# Reading a nanobody interface on inorganic pyrophosphatase

A tryptophan sits in a loop of this bacterial inorganic pyrophosphatase, its broad ring part of a site that also spans strands and helices. The binder is a nanobody whose three loops, CDR1 to CDR3, all reach that site.

Target sequence: MSQFSIYCKDKLVGHSKLESSDPPMGVAFGDFIPNNTYEDVKPEIVVSYGHQEHLELKVFTESGKQIPCIAVAIQDNTAELPEWLIVEVLGIPYPEYEEIFPQHVEAYKNKFKK

Starting nanobody: QVQLQESGGGLVQAGGSLRLSCAASGSRLRLYLMGWYRQAPGKEREFVAGILGFGLTDYADSVKGRFTISRDNAKNTVYLQMNSLKPEDTAVYYCAVPKDTTGISGFRLGEDDAYWGQGTQVTVSS

Every structure and outcome here comes from a model's prediction, and none from an experiment. Numbering is sequential along each chain, not an antibody scheme, and residues are the nanobody's unless marked as the target's. Each variant is built on and compared with the incumbent, the best design so far.

## CDR2 and CDR3 across the site

Problem: What happens with F54L in CDR2 and I104T in CDR3?

Solution: Computed binding drops sharply, and the variant has no reliable placement. F54 had rested against target Y49, G50, A73 and L90, while I104 had paired backbones with target S21 and touched target D22. Both edits shrink a nonpolar side chain, but their effects cannot be separated.

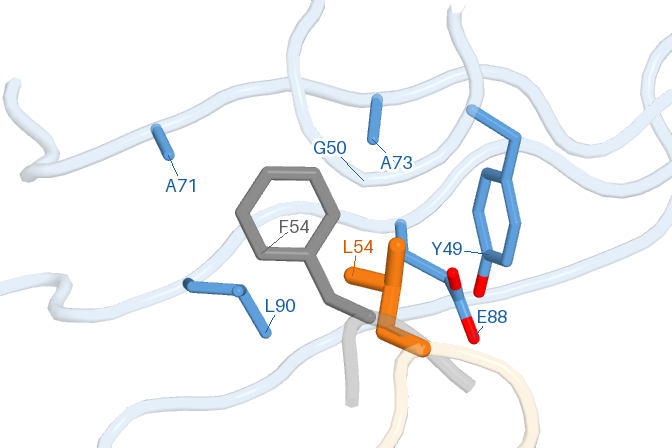
F54L near target Y49, A73 and L90, with the old side chain gray, the new one orange and target residues blue. Here and below, any dashes link polar atoms that lie close in one sampled model; some don't hold up in repeat predictions, and the text doesn't count them.

Problem: How does R108V in CDR3 fare?

Solution: It ranks lower. Arginine had lain against target F112, which a short valine may struggle to reach, though the variant's pose is too uncertain to tell.

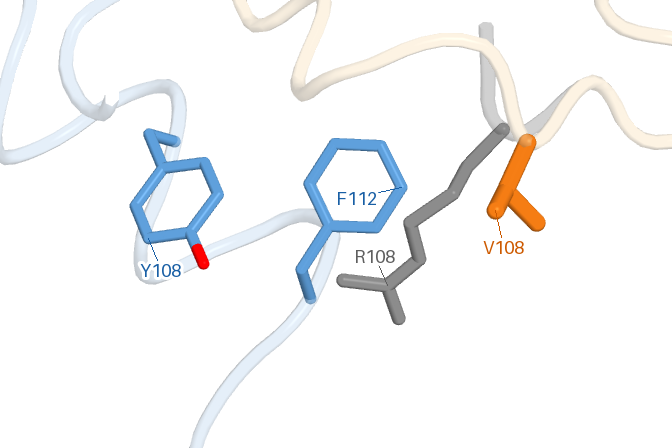
R108V laid onto the earlier pose, near target Y108 and F112.

Problem: What does G53R do in CDR2?

Solution: Predicted binding is reduced, and the model settles on no pose. Glycine only grazes target Y49, Q75 and E88. An acid nearby might seem to invite arginine, but there may be no room for it.

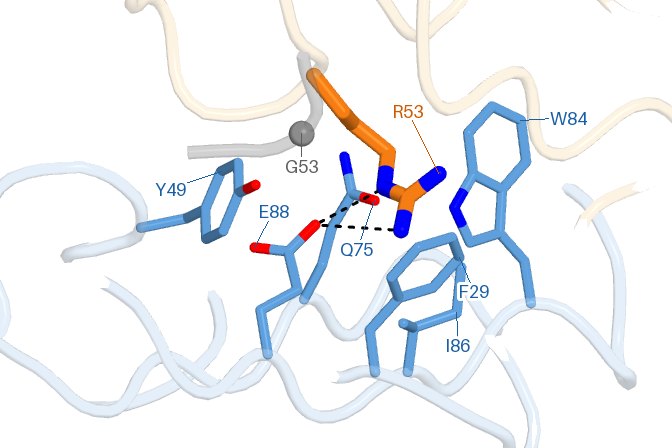
G53R near target Y49, Q75 and E88.

Problem: And G106E in CDR3?

Solution: The edit is predicted to be harmful. The G106 backbone had hydrogen-bonded to target D22, so glutamate plausibly brings two negative charges together. Without a trustworthy pose, that remains an inference.

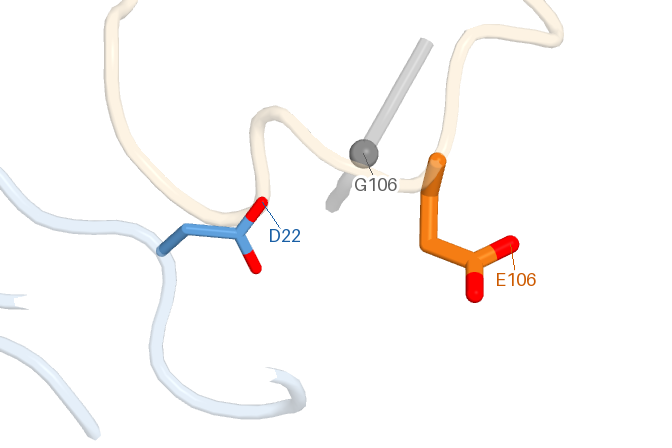
G106E laid onto the earlier pose, beside target D22.

Problem: What follows from L52R in CDR2?

Solution: Computed binding goes up, and this variant becomes the incumbent. Leucine had touched target M25, whereas arginine lies against target D22 and forms a salt bridge with it, a likely source of the gain. CDR1 also picks up contacts with target W84 and G30.

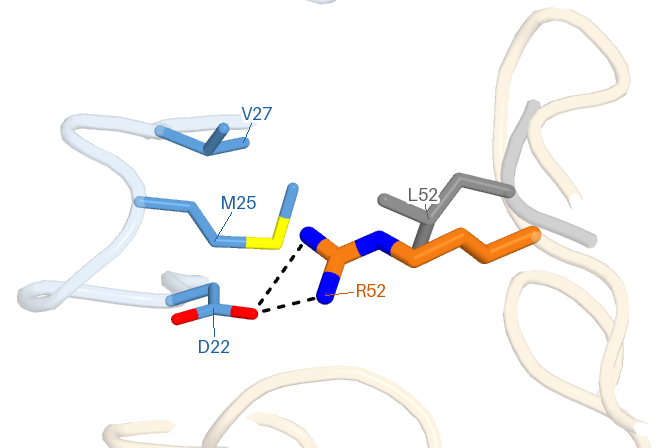
L52R near target D22, M25 and V27.

## CDR1, CDR2 and the target's strands

Problem: What is the effect of L29F in CDR1?

Solution: The variant ranks lower. Leucine had nestled against target E19, F29, G30 and I86, but phenylalanine merely brushes target W84. R30 gains contacts, while F54 loses its hold on target Y49. The ring may be too bulky here.

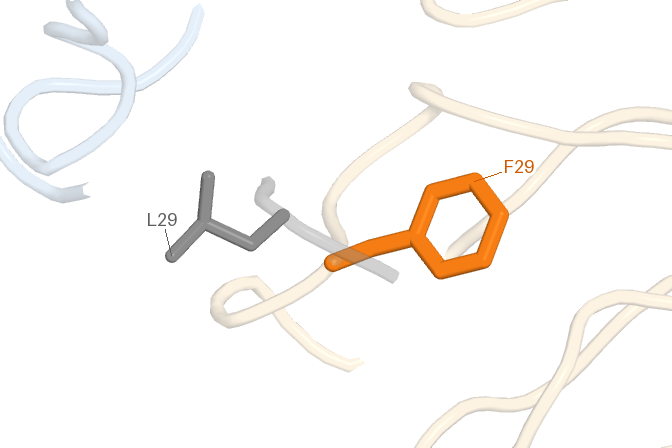
L29F with the old binder laid onto the new pose and no target residue close enough to draw.

Problem: How do Y32D in CDR1 and I104V in CDR3 fare together?

Solution: They are predicted to destabilize the complex severely, leaving no dependable pose. Y32 had touched target F29 and hydrogen-bonded to target E88, which aspartate could repel. Valine also trims a side chain that met target D22 and F29, so either edit may be responsible.

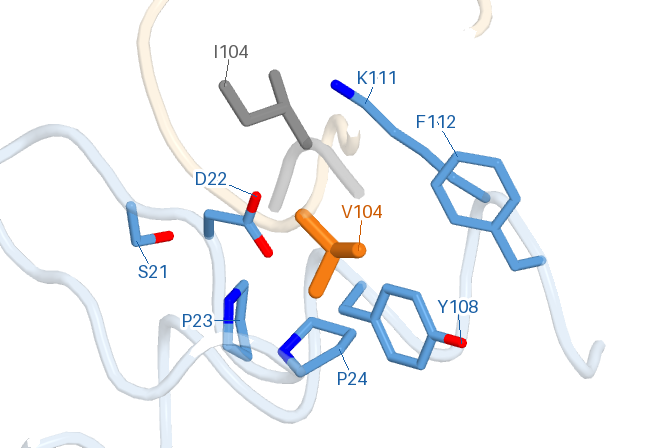
I104V laid onto the earlier pose, near target S21, D22 and P23.

Problem: What does F54Y, one added hydroxyl, do in CDR2?

Solution: Predicted binding is greatly reduced. Tyrosine keeps the contacts with target Y49, G50, A73 and L90, while CDR1 trades some packing for salt bridges. The contacts hardly explain so large a loss, though the hydroxyl may sit poorly on this mostly nonpolar patch.

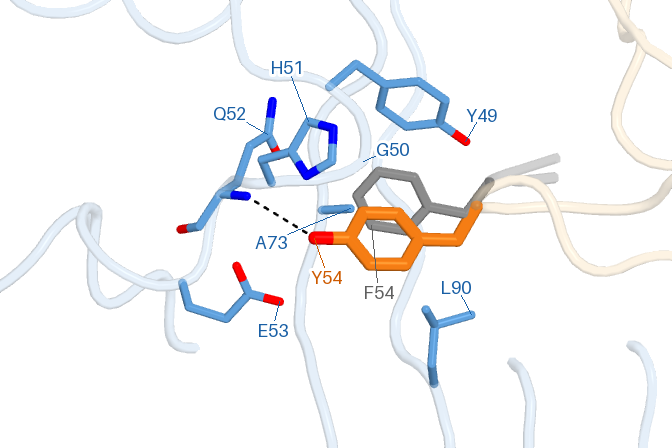
F54Y near target Y49, G50, A73 and L90.

Problem: What about F54T at the same position?

Solution: Computed binding goes down. Threonine gives up the ring's contacts and only skims target L90, although L56 gains a contact with target M25. Taken with tyrosine, this suggests that the patch prefers a large, wholly nonpolar side chain.

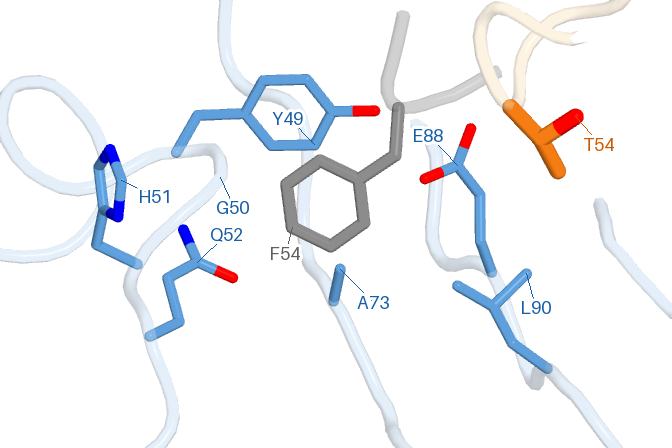
F54T near target Y49, A73 and L90.

## The target's S21 strand and W84 loop

Problem: What comes of L29D in CDR1 with T101F in CDR3?

Solution: The pair ranks far lower and cannot be placed with confidence. Aspartate puts a charge where leucine met target E19, F29 and I86. Phenylalanine removes the hydroxyl that bonded to target S20, next to a backbone pairing with target S21. Either could be costly.

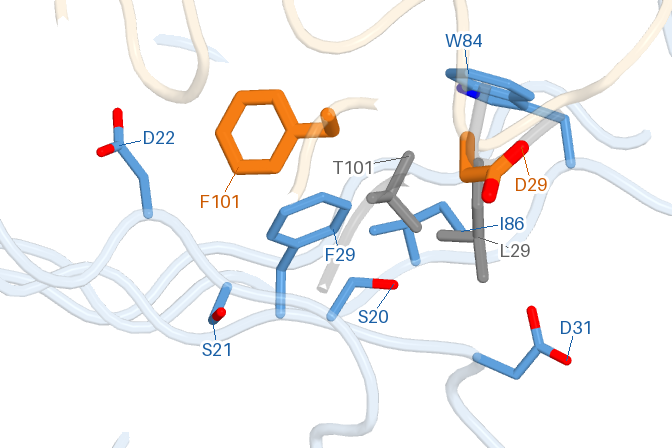
L29D and T101F near target S20, S21, F29 and I86.

Problem: How is I104P in CDR3 received?

Solution: It is predicted to be very harmful, and no clear pose emerges. Proline lacks an amide hydrogen and constrains the chain, so it probably disrupts the backbone pairing that isoleucine makes with target S21.

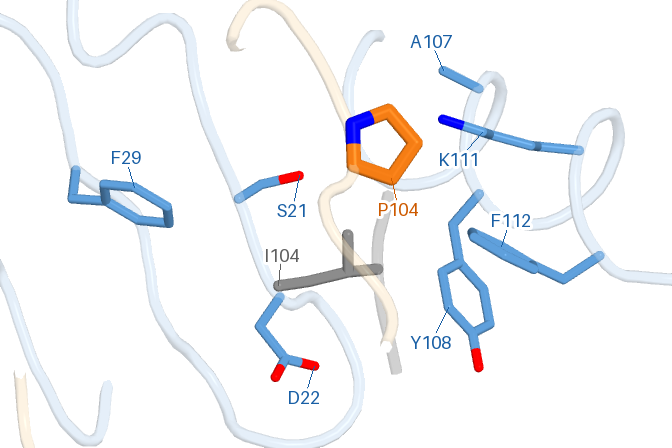
I104P near target S21, D22 and F29.

Problem: What do R28K and L31W do in CDR1?

Solution: Predicted binding is improved, and both edits enter the incumbent. Lysine keeps arginine's contacts with target E83, W84 and I86 and adds a salt bridge to target D31. Tryptophan, like leucine, leans on target W84, offering it a broader surface. Meanwhile F54 exchanges target Y49 for target V89. Neither edit can take sole credit.

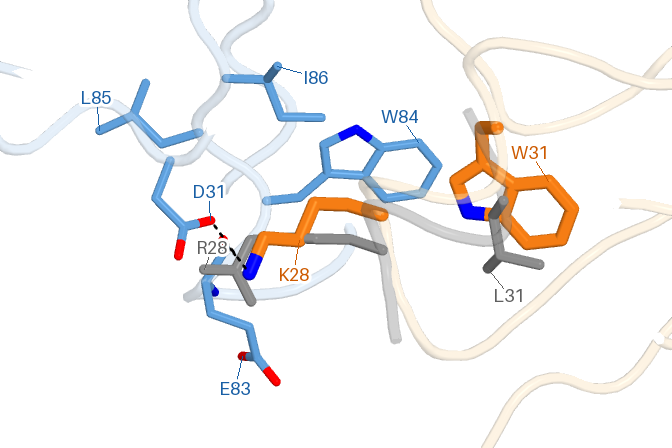
R28K and L31W near target D31, E83, W84 and I86.

Problem: Where does L29S in CDR1 lead?

Solution: This variant ranks higher and takes over as the incumbent. Serine gives up leucine's contacts with target F29, G30 and I86 and just grazes target L81. K28 loses its salt bridge, but R30 bonds to the backbone of target E83, G106 to target D22, and R108 meets target F112. A small, neutral residue may let the loops settle better.

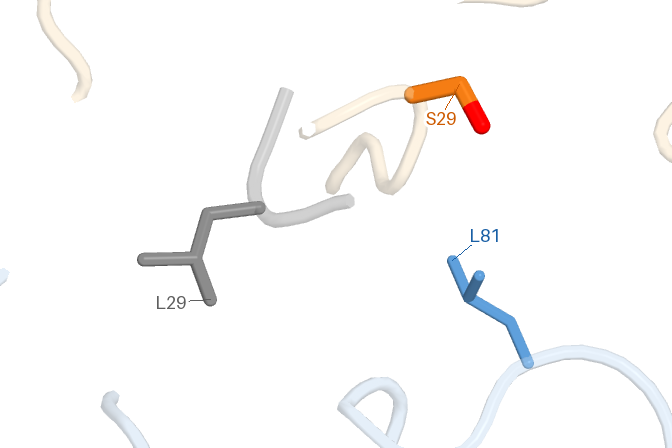
L29S near target L81, with the old binder laid onto the new pose.

## The target's aromatic residues and K111 helix

Problem: What is the result of R108L in CDR3?

Solution: Computed binding falls. Leucine touches target F112 just as arginine does, so the contacts leave this unexplained. Arginine's charge or reach may contribute.

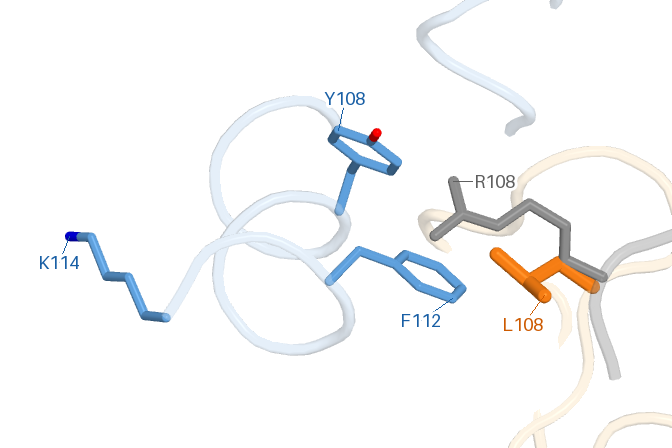
R108L near target Y108, F112 and K114.

Problem: What happens when Y32F removes a hydroxyl in CDR1?

Solution: The edit is predicted to destabilize the complex. The ring still meets target F29 but loses target E88, suggesting that tyrosine serves both neighbors, with a ring for the aromatic and a hydroxyl for the acid.

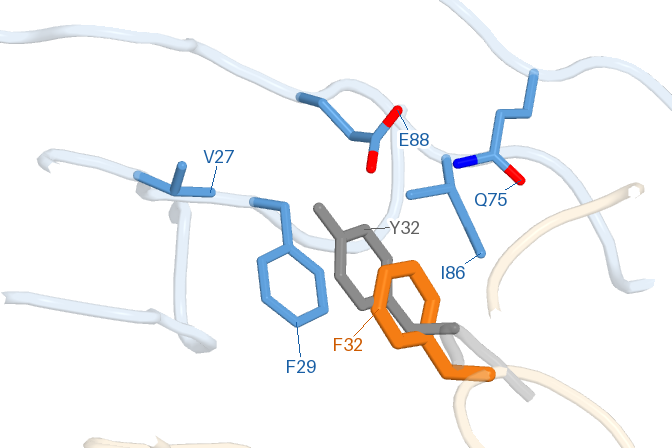
Y32F near target F29 and E88.

Problem: How does I104F in CDR3 compare?

Solution: It ranks much lower. Phenylalanine keeps the contacts with target S21 and D22, yet D100, T101 and T102 lose contacts with target K111, F29 and E19, respectively. The larger ring seems to unsettle the surrounding loop.

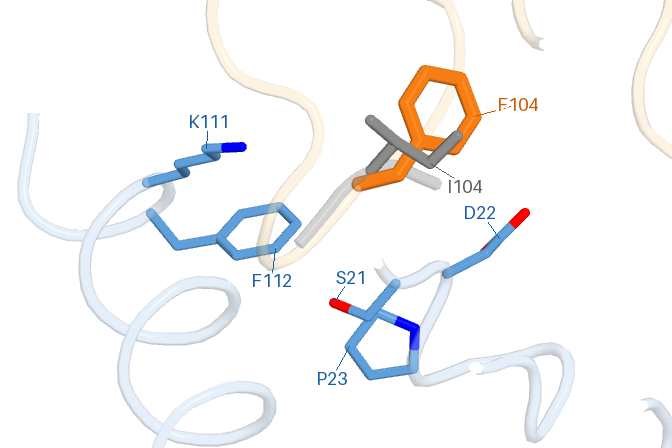
I104F near target S21, D22 and K111.

Problem: What do D100Y and R108E do in CDR3?

Solution: Together they cut computed binding steeply. Tyrosine still touches target K111 but loses aspartate's salt bridge and backbone hydrogen bond to it. Glutamate leaves target F112 and finds no lasting partner. R30 and T101 also shed contacts while Y32 gains some, and the loss cannot be assigned to one edit.

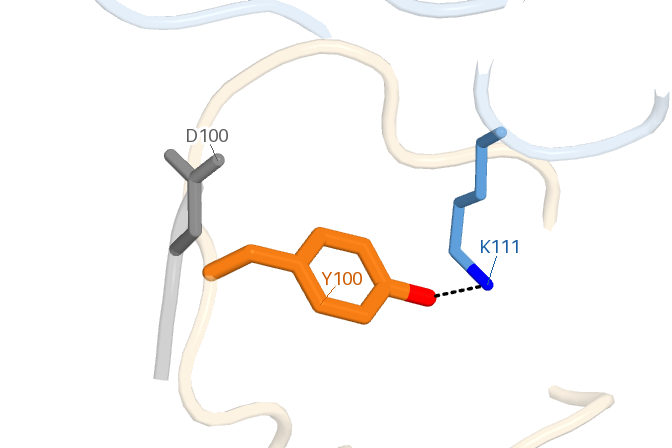
D100Y beside target K111.

Problem: What about G103A with R108I in CDR3?

Solution: The pair is predicted to be helpful, and both edits are kept. Glycine had bonded to target S21. Alanine instead rests on target A107 and Y108 and makes a backbone hydrogen bond to target K111, while T102 takes over the bonds to target S21. Isoleucine has little contact with target F112, and D100 loses its salt bridge. Since valine and leucine at 108 ranked lower, alanine is the likelier contributor, but it is never tested alone.

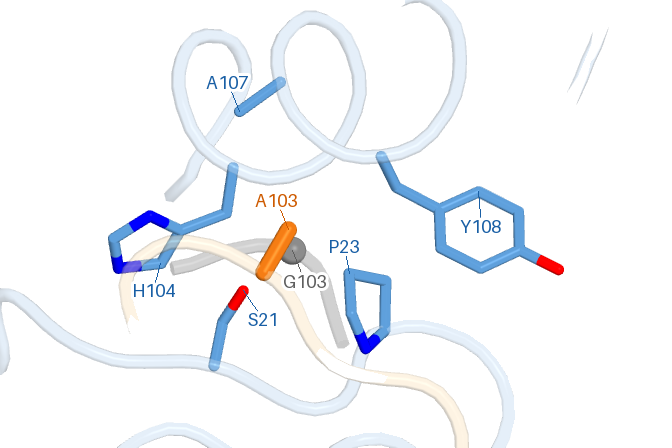
G103A near target S21, A107 and Y108.

## The whole interface

That last variant is the best overall, carrying R28K, L29S, L31W, L52R, G103A and R108I. It ranks far above the start, and the model is confident in its interface.

Final nanobody: QVQLQESGGGLVQAGGSLRLSCAASGSKSRWYLMGWYRQAPGKEREFVAGIRGFGLTDYADSVKGRFTISRDNAKNTVYLQMNSLKPEDTAVYYCAVPKDTTAISGFILGEDDAYWGQGTQVTVSS

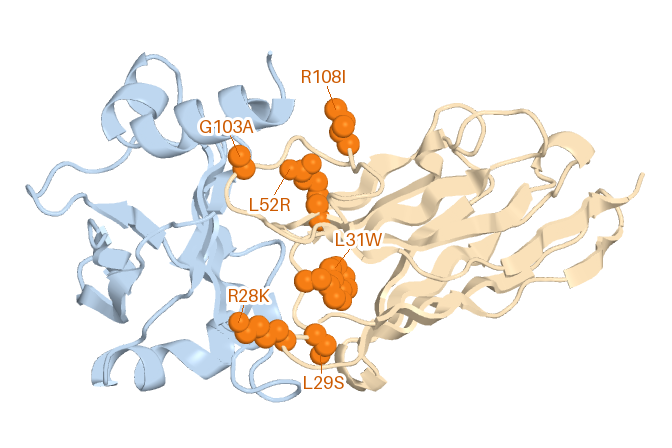
The final complex, with the target pale blue, the binder pale orange and side chains that differ from the start as orange spheres.

What does this target want from a binder? The predictions favor a CDR3 that pairs backbones with target S21 through T101, T102 and I104. They favor isoleucine at 104, a small residue at 103 against the target's helix, and glycine at 106 beside target D22.

In CDR2 they favor phenylalanine at 54, covering target A71, A73, V89 and L90, with glycine before it. Arginine is preferred to leucine at 52, although in the final model it rests on target M25 without the earlier salt bridge.

In CDR1 they favor tyrosine at 32 against target F29 and E88, and a small, neutral residue at 29. The preferred design also has R30 forming a salt bridge with target D31, and W31 against target W84.

They disfavor proline or phenylalanine at 104, tyrosine or threonine at 54, phenylalanine at 29 or 32, arginine at 53 and glutamate at 106. Nonpolar replacements at 108 are also disfavored when made alone.